# Side-chain chemistry at a nanobody interface with a bacterial oxidoreductase

A largely helical protein surface that mixes aliphatic, polar and charged side chains poses a problem of complementarity. A binder must cover the nonpolar groups while compensating the polar ones for the water they lose, and it must do both from conformations its loops can adopt. Here the surface belonged to a bacterial selenocysteine-containing oxidoreductase, and the binder was a nanobody of 118 residues.

The target sequence, which may be one domain of the protein, was: MERRLFFLINMAQRKMFRYVDSACEAELGFSVTQVAALLFIARHEGGLQKDLGAALALNKPAVTGLCGRMEQNGLIERRPCEQDGRASRLYLTPQGKAVLPRVMPLLTRMNASLAADFSDEELDVVVRFLNKVMDNFA

The starting nanobody was: QVQLQESGGGLVQAGGSLRLSCAASGTSSDFELFGWYRQAPGKEREFVATIFKNGLAIYADSVKGRFTISRDNAKNTVYLQMNSLKPEDTAVYYCAVNGGFLLLLLYWGQGTQVTVSS

This is the structural model for those sequences.
């Protein structure tokens, strides 16, 4: 049996993205992309907006729009970089930090749902495969 | 590839304290986010506390002020100091670690029983 992995991965990603985004909107009131940005900024407070864009694979207009919406929603604060006035540094507000405890249970439930029906050994193979794909097409 | 070993559970009277430990091992050292979760009989697993590699800690409202999460990055070990324990804290406590892209790699420990008697 020939496995058409490129097509399957793309279809799986599209279906998963829509499901996760819908769950994030329903339970948190934010898009999955905004949730991903909160997690990144929590790890890298004071980091550059361009580095967030790189981490999320967003071009400059997209990451600027994302950060603008998150700032409008009171989740983050942008400050000018003193070394380069055209660059922005990103910080979580108290409201942004308060979202994080609500994020983790959601991610845990979604991950448990994906991992259901598979052994640890089978999931290790899946993880190894996906990491190889990401390394090969970086 | 990652194994988590919890310890420190047991039986304690209400008002008492316990300290849980969880050591992570394996061929990966991508232990960005440690967490503690708990599951009481007949209930879904719920978030207790989490701590990032940089020390940022987050708590569920039900445990804030009573529980303290900490980690030793050199030992890849997370701790949960549980004070002022209540009968409603009775549960199996699970260690979890998240890593990788957007913290989507999730590994669970086997769980340790905490029982708080009134």
């Amino acid at each position: 049996m020939e496995r058409r992995l490129f097509f399957l991965i793309n279809m799986a990603q599209r279906k998963m993205f829509r499901y996760v985004d819908s769950a994030c909107e329903a339970e948190l009131g934010f898009s999955v992309t905004q949730v991903a940005a909160l997690l990144f900024i929590a790890r890298h407070e004071g980091g550059l907006q361009k580095d967030l864009g790189a981490a999320l694979a967003l071009n400059k207009p997209a990451v600027t729009g994302l950060c603008g919406r998150m700032e409008q929603n009171g989740l983050i604060e942008r400050r000018p970089c003193e070394q380069d006035g055209r660059a922005s540094r990103l910080y979580l507000t108290p409201q942004g930090k308060a979202v994080l405890p609500r994020v983790m249970p959601l991610l845990t439930r979604m991950n448990a749902s994906l991992a259901a029906d598979f052994s640890d050994e089978e999931l290790d193979v899946v993880v190894r495969f996906l990491n190889k794909v990401m390394d090969n097409f970086a | 590839q990652v194994q988590l070993q919890e310890s420190g559970g047991g039986l304690v009277q209400a008002g008492g304290s316990l300290r849980l430990s969880c050591a992570a091992s394996g061929t990966s050292s991508d232990f960005e986010l440690f967490g503690w979760y708990r599951q009481a009989p007949g209930k879904e697993r719920e978030f207790v506390a989490t701590i990032f590699k940089n020390g940022l800690a987050i708590y569920a409202d039900s445990v804030k002020g009573r529980f303290t999460i900490s980690r030793d990055n050199a030992k890849n070990t997370v701790y949960l100091q549980m004070n002022s324990l209540k009968p409603e804290d009775t549960a199996v406590y699970y260690c979890a670690v998240n890593g990788g892209f957007l913290l989507l790699l999730l590994y669970w420990g086997q769980g340790t029983q905490v029982t708080v008697s009134s």

All structures were computed, and the effect of each sequence change was inferred from the predicted interface rather than measured. Each step applied one or more substitutions to the parent sequence, meaning the best nanobody found up to that point. Residues are numbered sequentially along each chain, without an antibody numbering scheme.

In the starting model, the nanobody's first two complementarity-determining loops, CDR1 and CDR2, met the target around Ala42, Arg43, Leu100, Pro101 and Met104. Its leucine-rich CDR3 reached target Ala36 and Asn111, and aromatic framework residues lay against target Met104, Pro105 and Thr108.

## CDR2 beside target Ala42 and Arg43

In step 1, the T50I/F52L/L56I variant was predicted to lose affinity. In the parent sequence, binder Phe52 rested against target Ala42 and Arg43, Leu56 against target Ala42, and Thr50 just reached target Met104. The variant could not be placed reliably on the target, so no particular contact or substitution could be blamed. The starting sequence was retained.

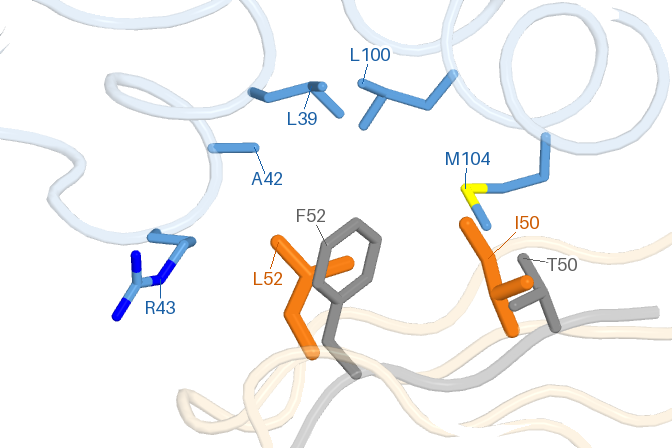
F52L and T50I are shown near target Ala42, Arg43 and Met104, with old side chains in gray, new ones in orange and target residues in blue. Throughout, dashed lines are the polar contacts of just the one model drawn; the text counts only contacts that most of the models share.

## CDR3 around target Asn111

Introducing L104G and L106N in step 2 greatly raised predicted binding. Binder Leu104 had only grazed target Asn111, whereas Gly104 formed a backbone hydrogen bond to it; Asn106 gave up most of the contact that Leu106 had made with the same residue. The nanobody shifted, bringing its Phe52 and Ile58 onto target Met104 and its Leu105 backbone into a hydrogen bond with target Thr108, at the cost of some contacts with target Ala36, Ala42 and Arg43. Glycine's flexibility may have let the main chain approach these polar groups, although neither substitution was tested alone. Both were carried forward.

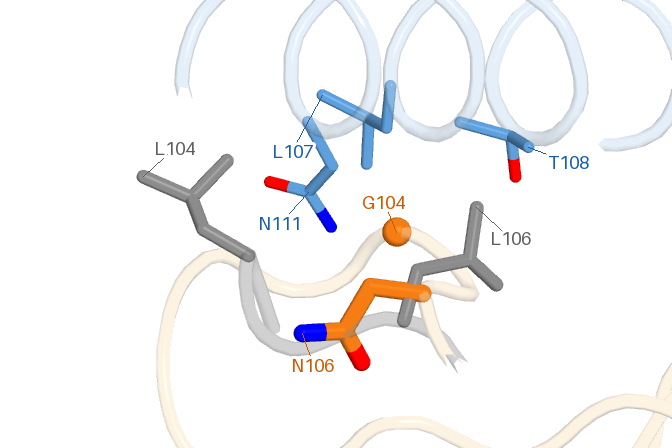
L104G and L106N are shown beside target Leu107, Thr108 and Asn111, with the old binder superimposed on the new pose.

In step 3, L102M made the nanobody a better predicted binder. Binder Leu102 had lain against target Asn111 and Leu114. Methionine instead reached target Val20 and Met110 and hydrogen-bonded to Asn111 through its backbone, while binder Glu32 and Leu103 gained packing against target Arg43. The longer, unbranched side chain probably reached nonpolar surface that leucine had left uncovered. This variant became the parent sequence.

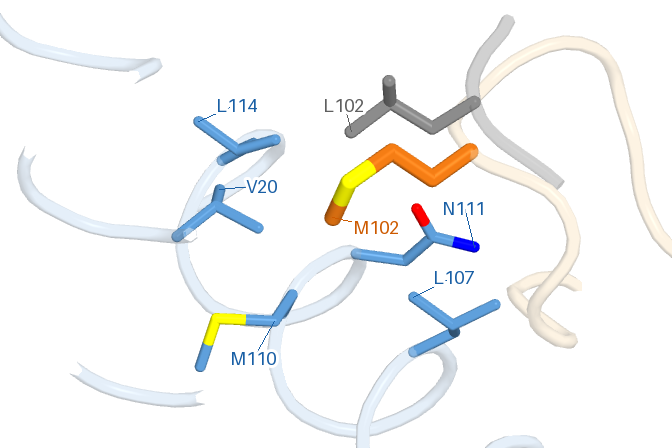
L102M is shown among target Val20, Met110, Asn111 and Leu114.

## The target surface from Leu100 to Leu123

The I58F/Y107T variant of step 4 suffered a large loss of predicted affinity. Binder Phe58 met the same target residues as isoleucine had, Leu100, Pro101 and Met104, while Thr107 lacked tyrosine's marginal contact with target Asp120. The nanobody moved, however, drawing its Thr50 and Phe52 off target Met104 and its Leu103 off target Arg43. The ring at position 58 may have been too bulky, but its effect was not separated from that of Y107T. Neither was kept.

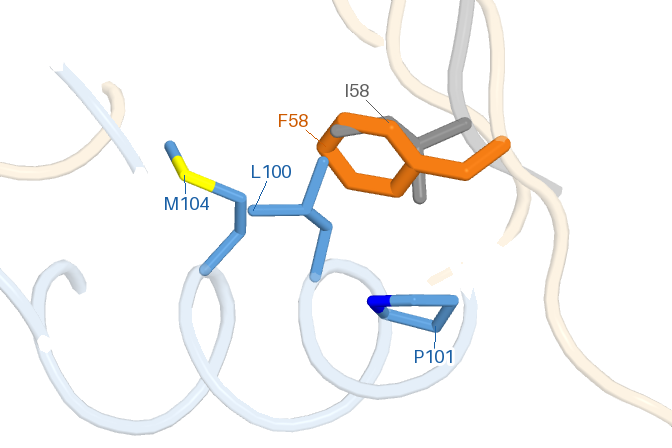
I58F is shown against target Leu100, Pro101 and Met104.

Introducing F101K in step 5 lowered predicted binding, and the substitution was discarded. Binder Phe101 had covered target Asn111, Ala115 and Leu123, whereas lysine found no stable partner. This mostly nonpolar patch presumably offered too little in return for desolvating a charge.

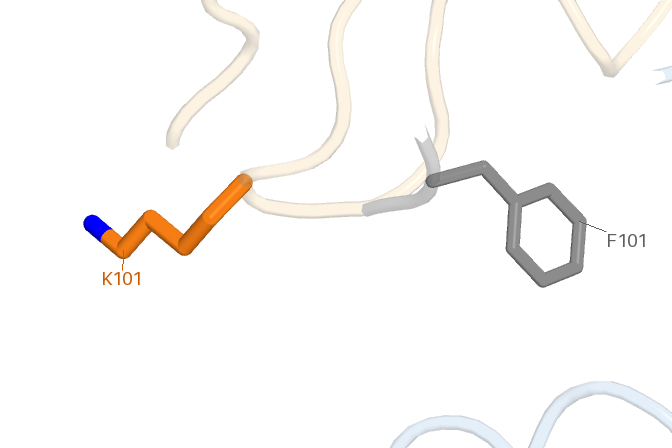
F101K is shown with the old binder superimposed on the new pose and no target residue near enough to draw.

In step 6, L105N made modelled binding much weaker and was also rejected. The backbone hydrogen bond from binder Leu105 to target Thr108 disappeared, and asparagine only brushed target Asn111. Binder Phe52 also left target Met104, and binder Leu103 left target Arg43. Because the lost bond came from the main chain, the leucine side chain probably acted indirectly, by holding the loop in a suitable shape.

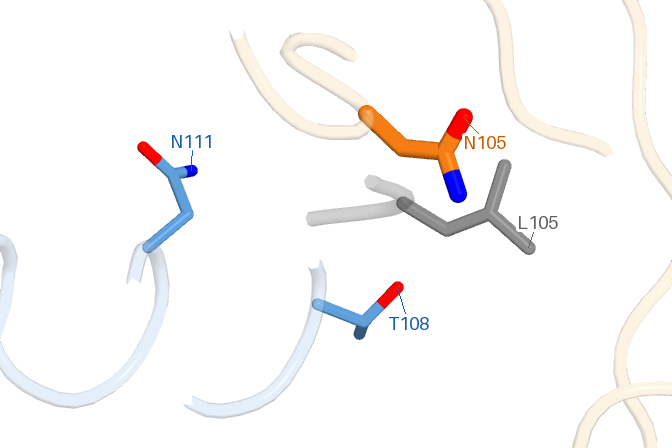
L105N is shown beside target Thr108 and Asn111.

## The loops between target Val20, Arg43 and Met104

In step 7, the F34M/M102F variant lost much of its predicted affinity and was not retained. Binder Phe102 settled against target Val32, Ala36, Leu39 and Leu107, abandoning methionine's contacts with target Val20, Met110 and Asn111. Despite new contacts elsewhere in CDR3, binder Leu33 and Phe52 came away from target Met104. Binder residue 34 had no persistent target contact in either form, so any effect there was probably on the support of the loops. The two contributions could not be separated.

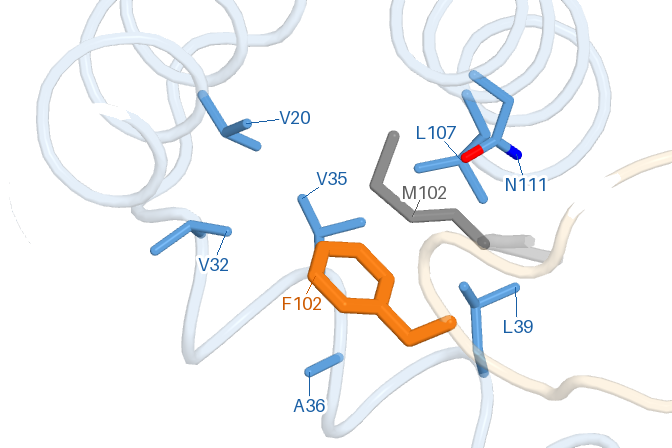
M102F is shown with target Val20, Val32, Ala36, Leu39 and Leu107.

Introducing F52M and F101Y in step 8 sharply lowered predicted binding, leaving the parent sequence unchanged. Binder Phe52 had bridged target Arg43 and Met104, but methionine engaged only target Ala42. Binder Tyr101 left the patch around target Ala115 and Leu123 for a glancing contact with target Arg43. Either the removal of a flat ring at position 52 or the cost of burying a hydroxyl at position 101 could have contributed.

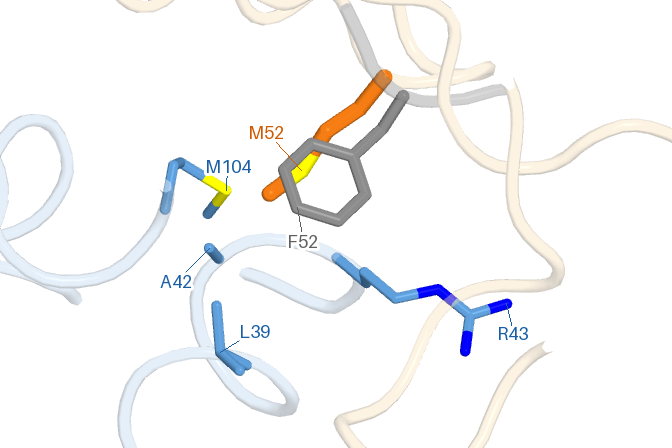
F52M is shown near target Leu39, Ala42, Arg43 and Met104.

In step 9, L33E made the nanobody a far poorer predicted binder and was discarded. Binder Leu33 had pressed against target Met104, whereas glutamate only skirted Met104 and Arg43 and formed no salt bridge. The pose shifted, and binder Leu105 lost its hydrogen bond to target Thr108. Nonpolar cover for the methionine appeared to matter more here than a negative charge near the arginine.

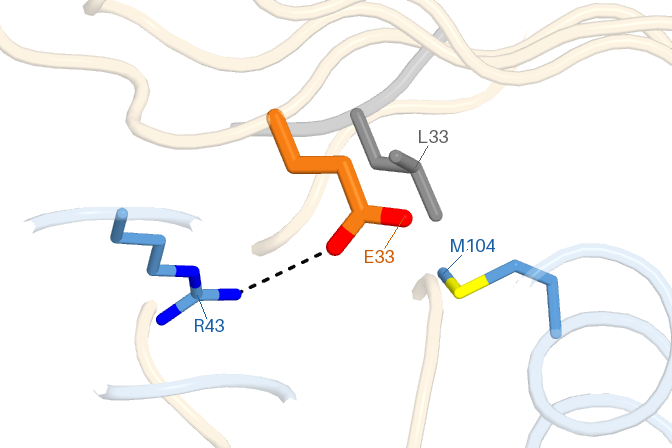
L33E is shown with target Arg43 and Met104.

The F101T/L105Y variant of step 10 was predicted to lose affinity by a wide margin and was set aside. Binder Thr101 kept none of phenylalanine's contacts. Binder Tyr105 moved its backbone hydrogen bond from target Thr108 to Asn111 and lay on target Met104, which lost contact with binder Leu33, Phe52 and Ile58. Tyrosine may have displaced these residues, although the vacated patch at position 101 was another plausible cause.

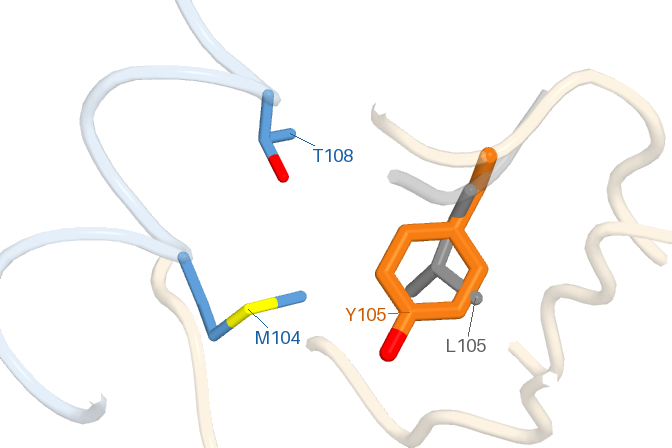
L105Y is shown near target Met104 and Thr108, with the old binder superimposed on the new pose.

## The salt bridge to target Arg43 and nearby nonpolar surfaces

Introducing E32D, L56F and M102F in step 11 lowered predicted binding. Binder Asp32 kept the salt bridge to target Arg43 but lacked glutamate's packing against it. Binder Phe56 extended from target Ala42 to Lys97 and Leu100, while binder Phe102 lay on target Asn111 and Leu114, without methionine's backbone hydrogen bond or its reach to target Val20 and Met110. The losses apparently outweighed the broader contact at position 56, and the combination was dropped.

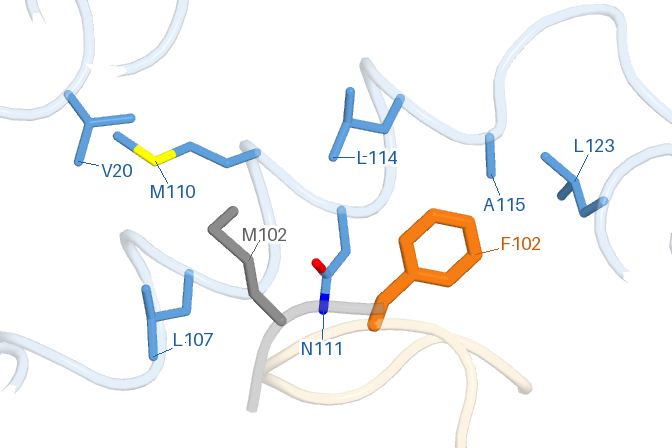
M102F is shown among target Val20, Met110, Asn111 and Leu114.

In step 12, E32D and L103F together weakened modelled binding and were not kept. Aspartate again preserved only the charge pairing with target Arg43. Binder Leu103 had rested on target Leu39 and Arg43, whereas phenylalanine made only faint contact with target Leu107 and Asn111. Both positions gave up packing, so either could have been responsible.

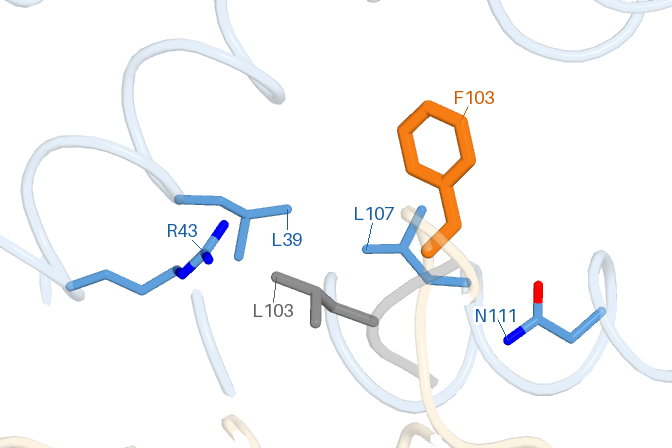
L103F is shown with target Leu39, Arg43, Leu107 and Asn111.

The E32D/L56F/L103F variant of step 13 also lost predicted affinity and was rejected. This time binder Phe103 lodged against target Val20 and Leu107, and Phe56 again added target Lys97 and Leu100. These gains seemingly did not offset the packing against target Arg43 lost at binder positions 32 and 103, or the separation of binder Phe52 from target Met104.

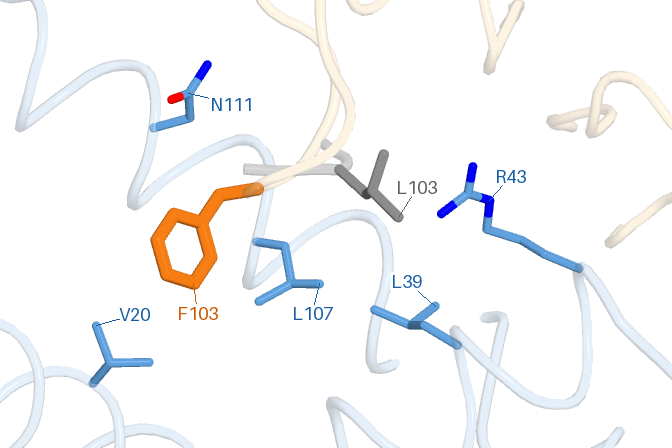
L103F is shown near target Val20, Leu39, Arg43 and Leu107.

## The CDR2 and CDR3 contact patches

Introducing F52M, F101I and Y107S in step 14 reduced predicted binding, and none was carried forward. Binder Met52 touched target Ala42 and Arg43 but, as in step 8, missed Met104. Binder Ile101 moved from the patch around target Ala115 to Leu39, and binder Ser107 lost a faint contact with target Asp120. The smaller side chains may have fitted less well than the aromatic rings, though their individual effects remained unresolved.

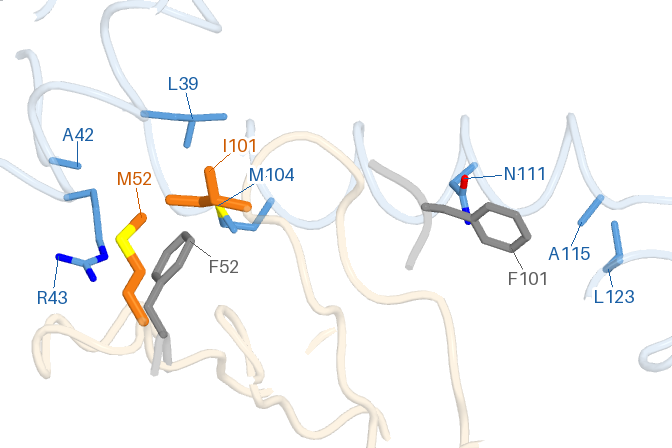
F52M and F101I are shown with target Leu39, Ala42, Arg43, Met104 and Ala115.

In step 15, L56S and L105S made predicted binding much worse and were discarded. The leucines had supplied contact with target Ala42 and a backbone hydrogen bond to target Thr108, respectively. No dependable pose emerged for the variant, so contacts could not explain the result, although it was consistent with the poor tolerance of a polar residue at position 105 in step 6.

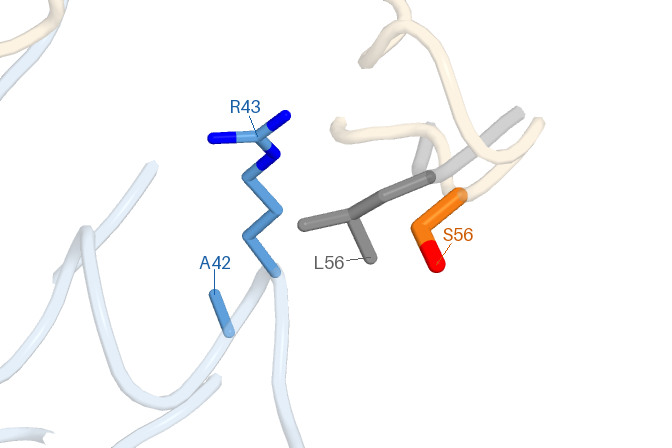
L56S is shown beside target Ala42 and Arg43.

The F52Y variant of step 16 showed a large fall in predicted affinity, and the parent sequence stood. Binder Phe52 had spanned target Arg43 and Met104, and adding a single hydroxyl left the nanobody's placement uncertain. The site may have lacked room or a hydrogen-bonding partner for that group, but there was no reliable structure in which to check this.

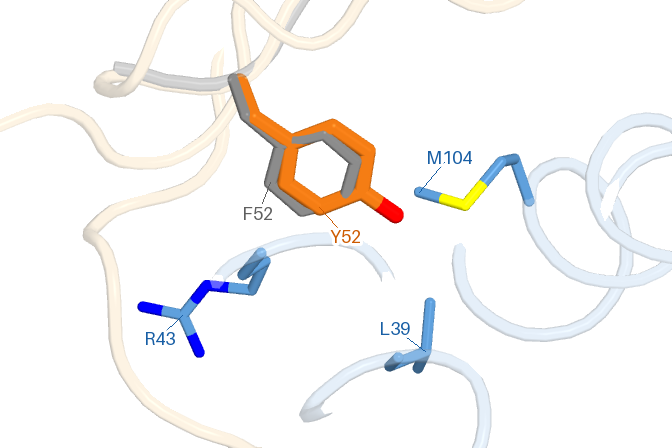
F52Y is shown near target Leu39, Arg43 and Met104, with the variant superimposed on the earlier design's pose.

In step 17, L56F, Y59V and M102F made the nanobody a better predicted binder. Binder Phe56 kept target Ala42 and added Leu92, Lys97 and Leu100. Binder Phe102 retained methionine's contacts, including the backbone hydrogen bond, and added packing against target Met16, Leu107, Asn111 and Leu114. Binder Gly99 gained a backbone hydrogen bond to target Asn111, and binder Phe101 reached target Met16. Binder Val59, like tyrosine before it, scarcely met target Pro101.

Fuller nonpolar burial with the hydrogen bonding preserved was a plausible explanation. Yet L56F and M102F had both been present in step 11, with E32D and without Y59V, so the benefit belonged to the combination. All three substitutions entered the parent sequence.

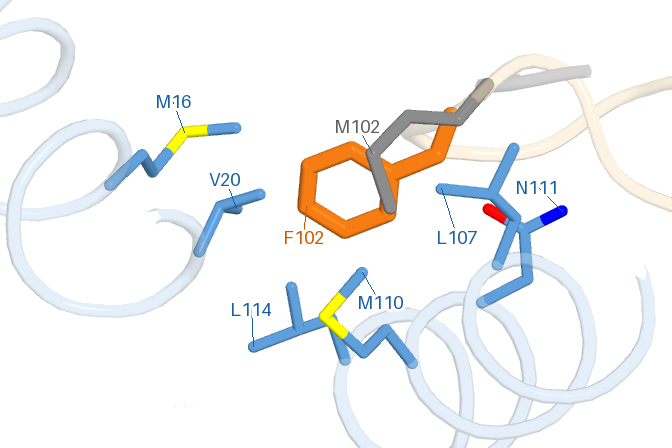
M102F is shown among target Met16, Val20, Leu107, Met110, Asn111 and Leu114.

## CDR1 at target Arg43

Introducing E32D alone in step 18 lowered predicted binding, and glutamate was retained. The salt bridge to target Arg43 survived, but the packing against it was lost, as in every earlier Asp32 variant. Binder Gly99 and Phe101 also lost their backbone hydrogen bonds to target Asn111, although binder Tyr37 gained a hydrogen bond to target Thr108. Glutamate's extra methylene probably allowed the charges to pair without disturbing the rest of the interface.

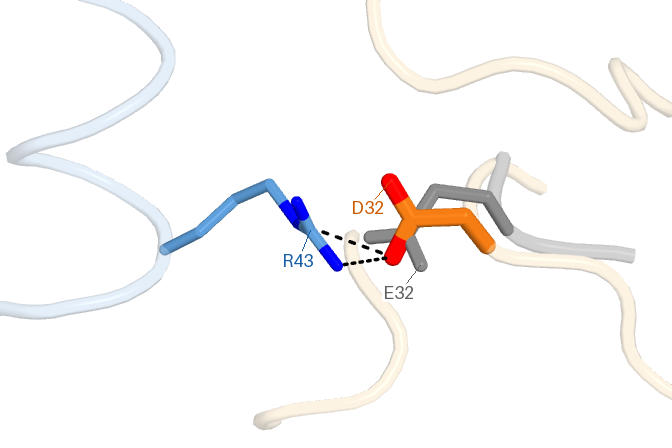
E32D is shown beside target Arg43.

## The interface as a whole

The best design was that of step 17, which differed from the start by L56F, Y59V, L102F, L104G and L106N. It was predicted to bind far better than the starting nanobody, and its interface was modelled with confidence.

Its sequence was: QVQLQESGGGLVQAGGSLRLSCAASGTSSDFELFGWYRQAPGKEREFVATIFKNGFAIVADSVKGRFTISRDNAKNTVYLQMNSLKPEDTAVYYCAVNGGFFLGLNYWGQGTQVTVSS

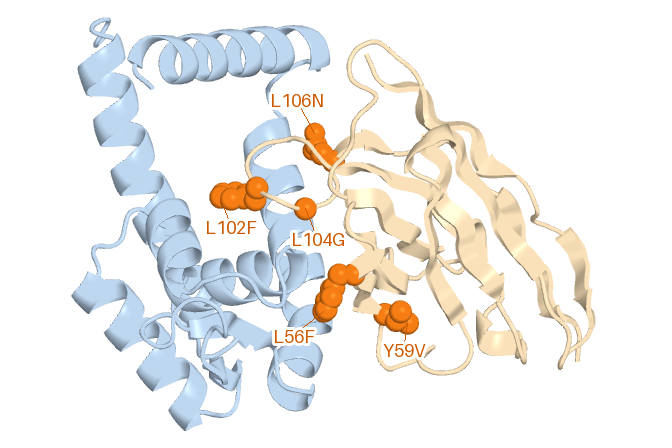
The whole final complex is shown with the target in pale blue, the binder in pale orange and the side chains that differ from the start as orange spheres.

The predictions favored nonpolar side chains arranged around a few well-placed polar interactions. In CDR3, they favored phenylalanines at positions 101 and 102 over the target surface formed by Met16, Val20, Met110, Leu114 and Ala115, although Phe102 surpassed methionine only alongside Phe56 and Val59. They also favored glycine at 104, introduced together with Asn106, and leucine at 105, in a loop whose backbone hydrogen-bonded to target Asn111 and Thr108. Elsewhere, the preferred binder offered Glu32 to target Arg43, surrounded target Met104 with its own Leu33, Phe47, Phe52 and Ile58, and extended Phe56 toward target Leu92 and Leu100.

Single substitutions argued against an acid at binder position 33, lysine at 101, asparagine at 105, a ring hydroxyl at 52 and a shorter acid at 32. Aromatic rings at 58, 103 and 105 were disfavored too, though only tested in combinations. New contacts seldom improved predicted binding when they came at the expense of those with target Met104 or the hydrogen bonds to target Asn111.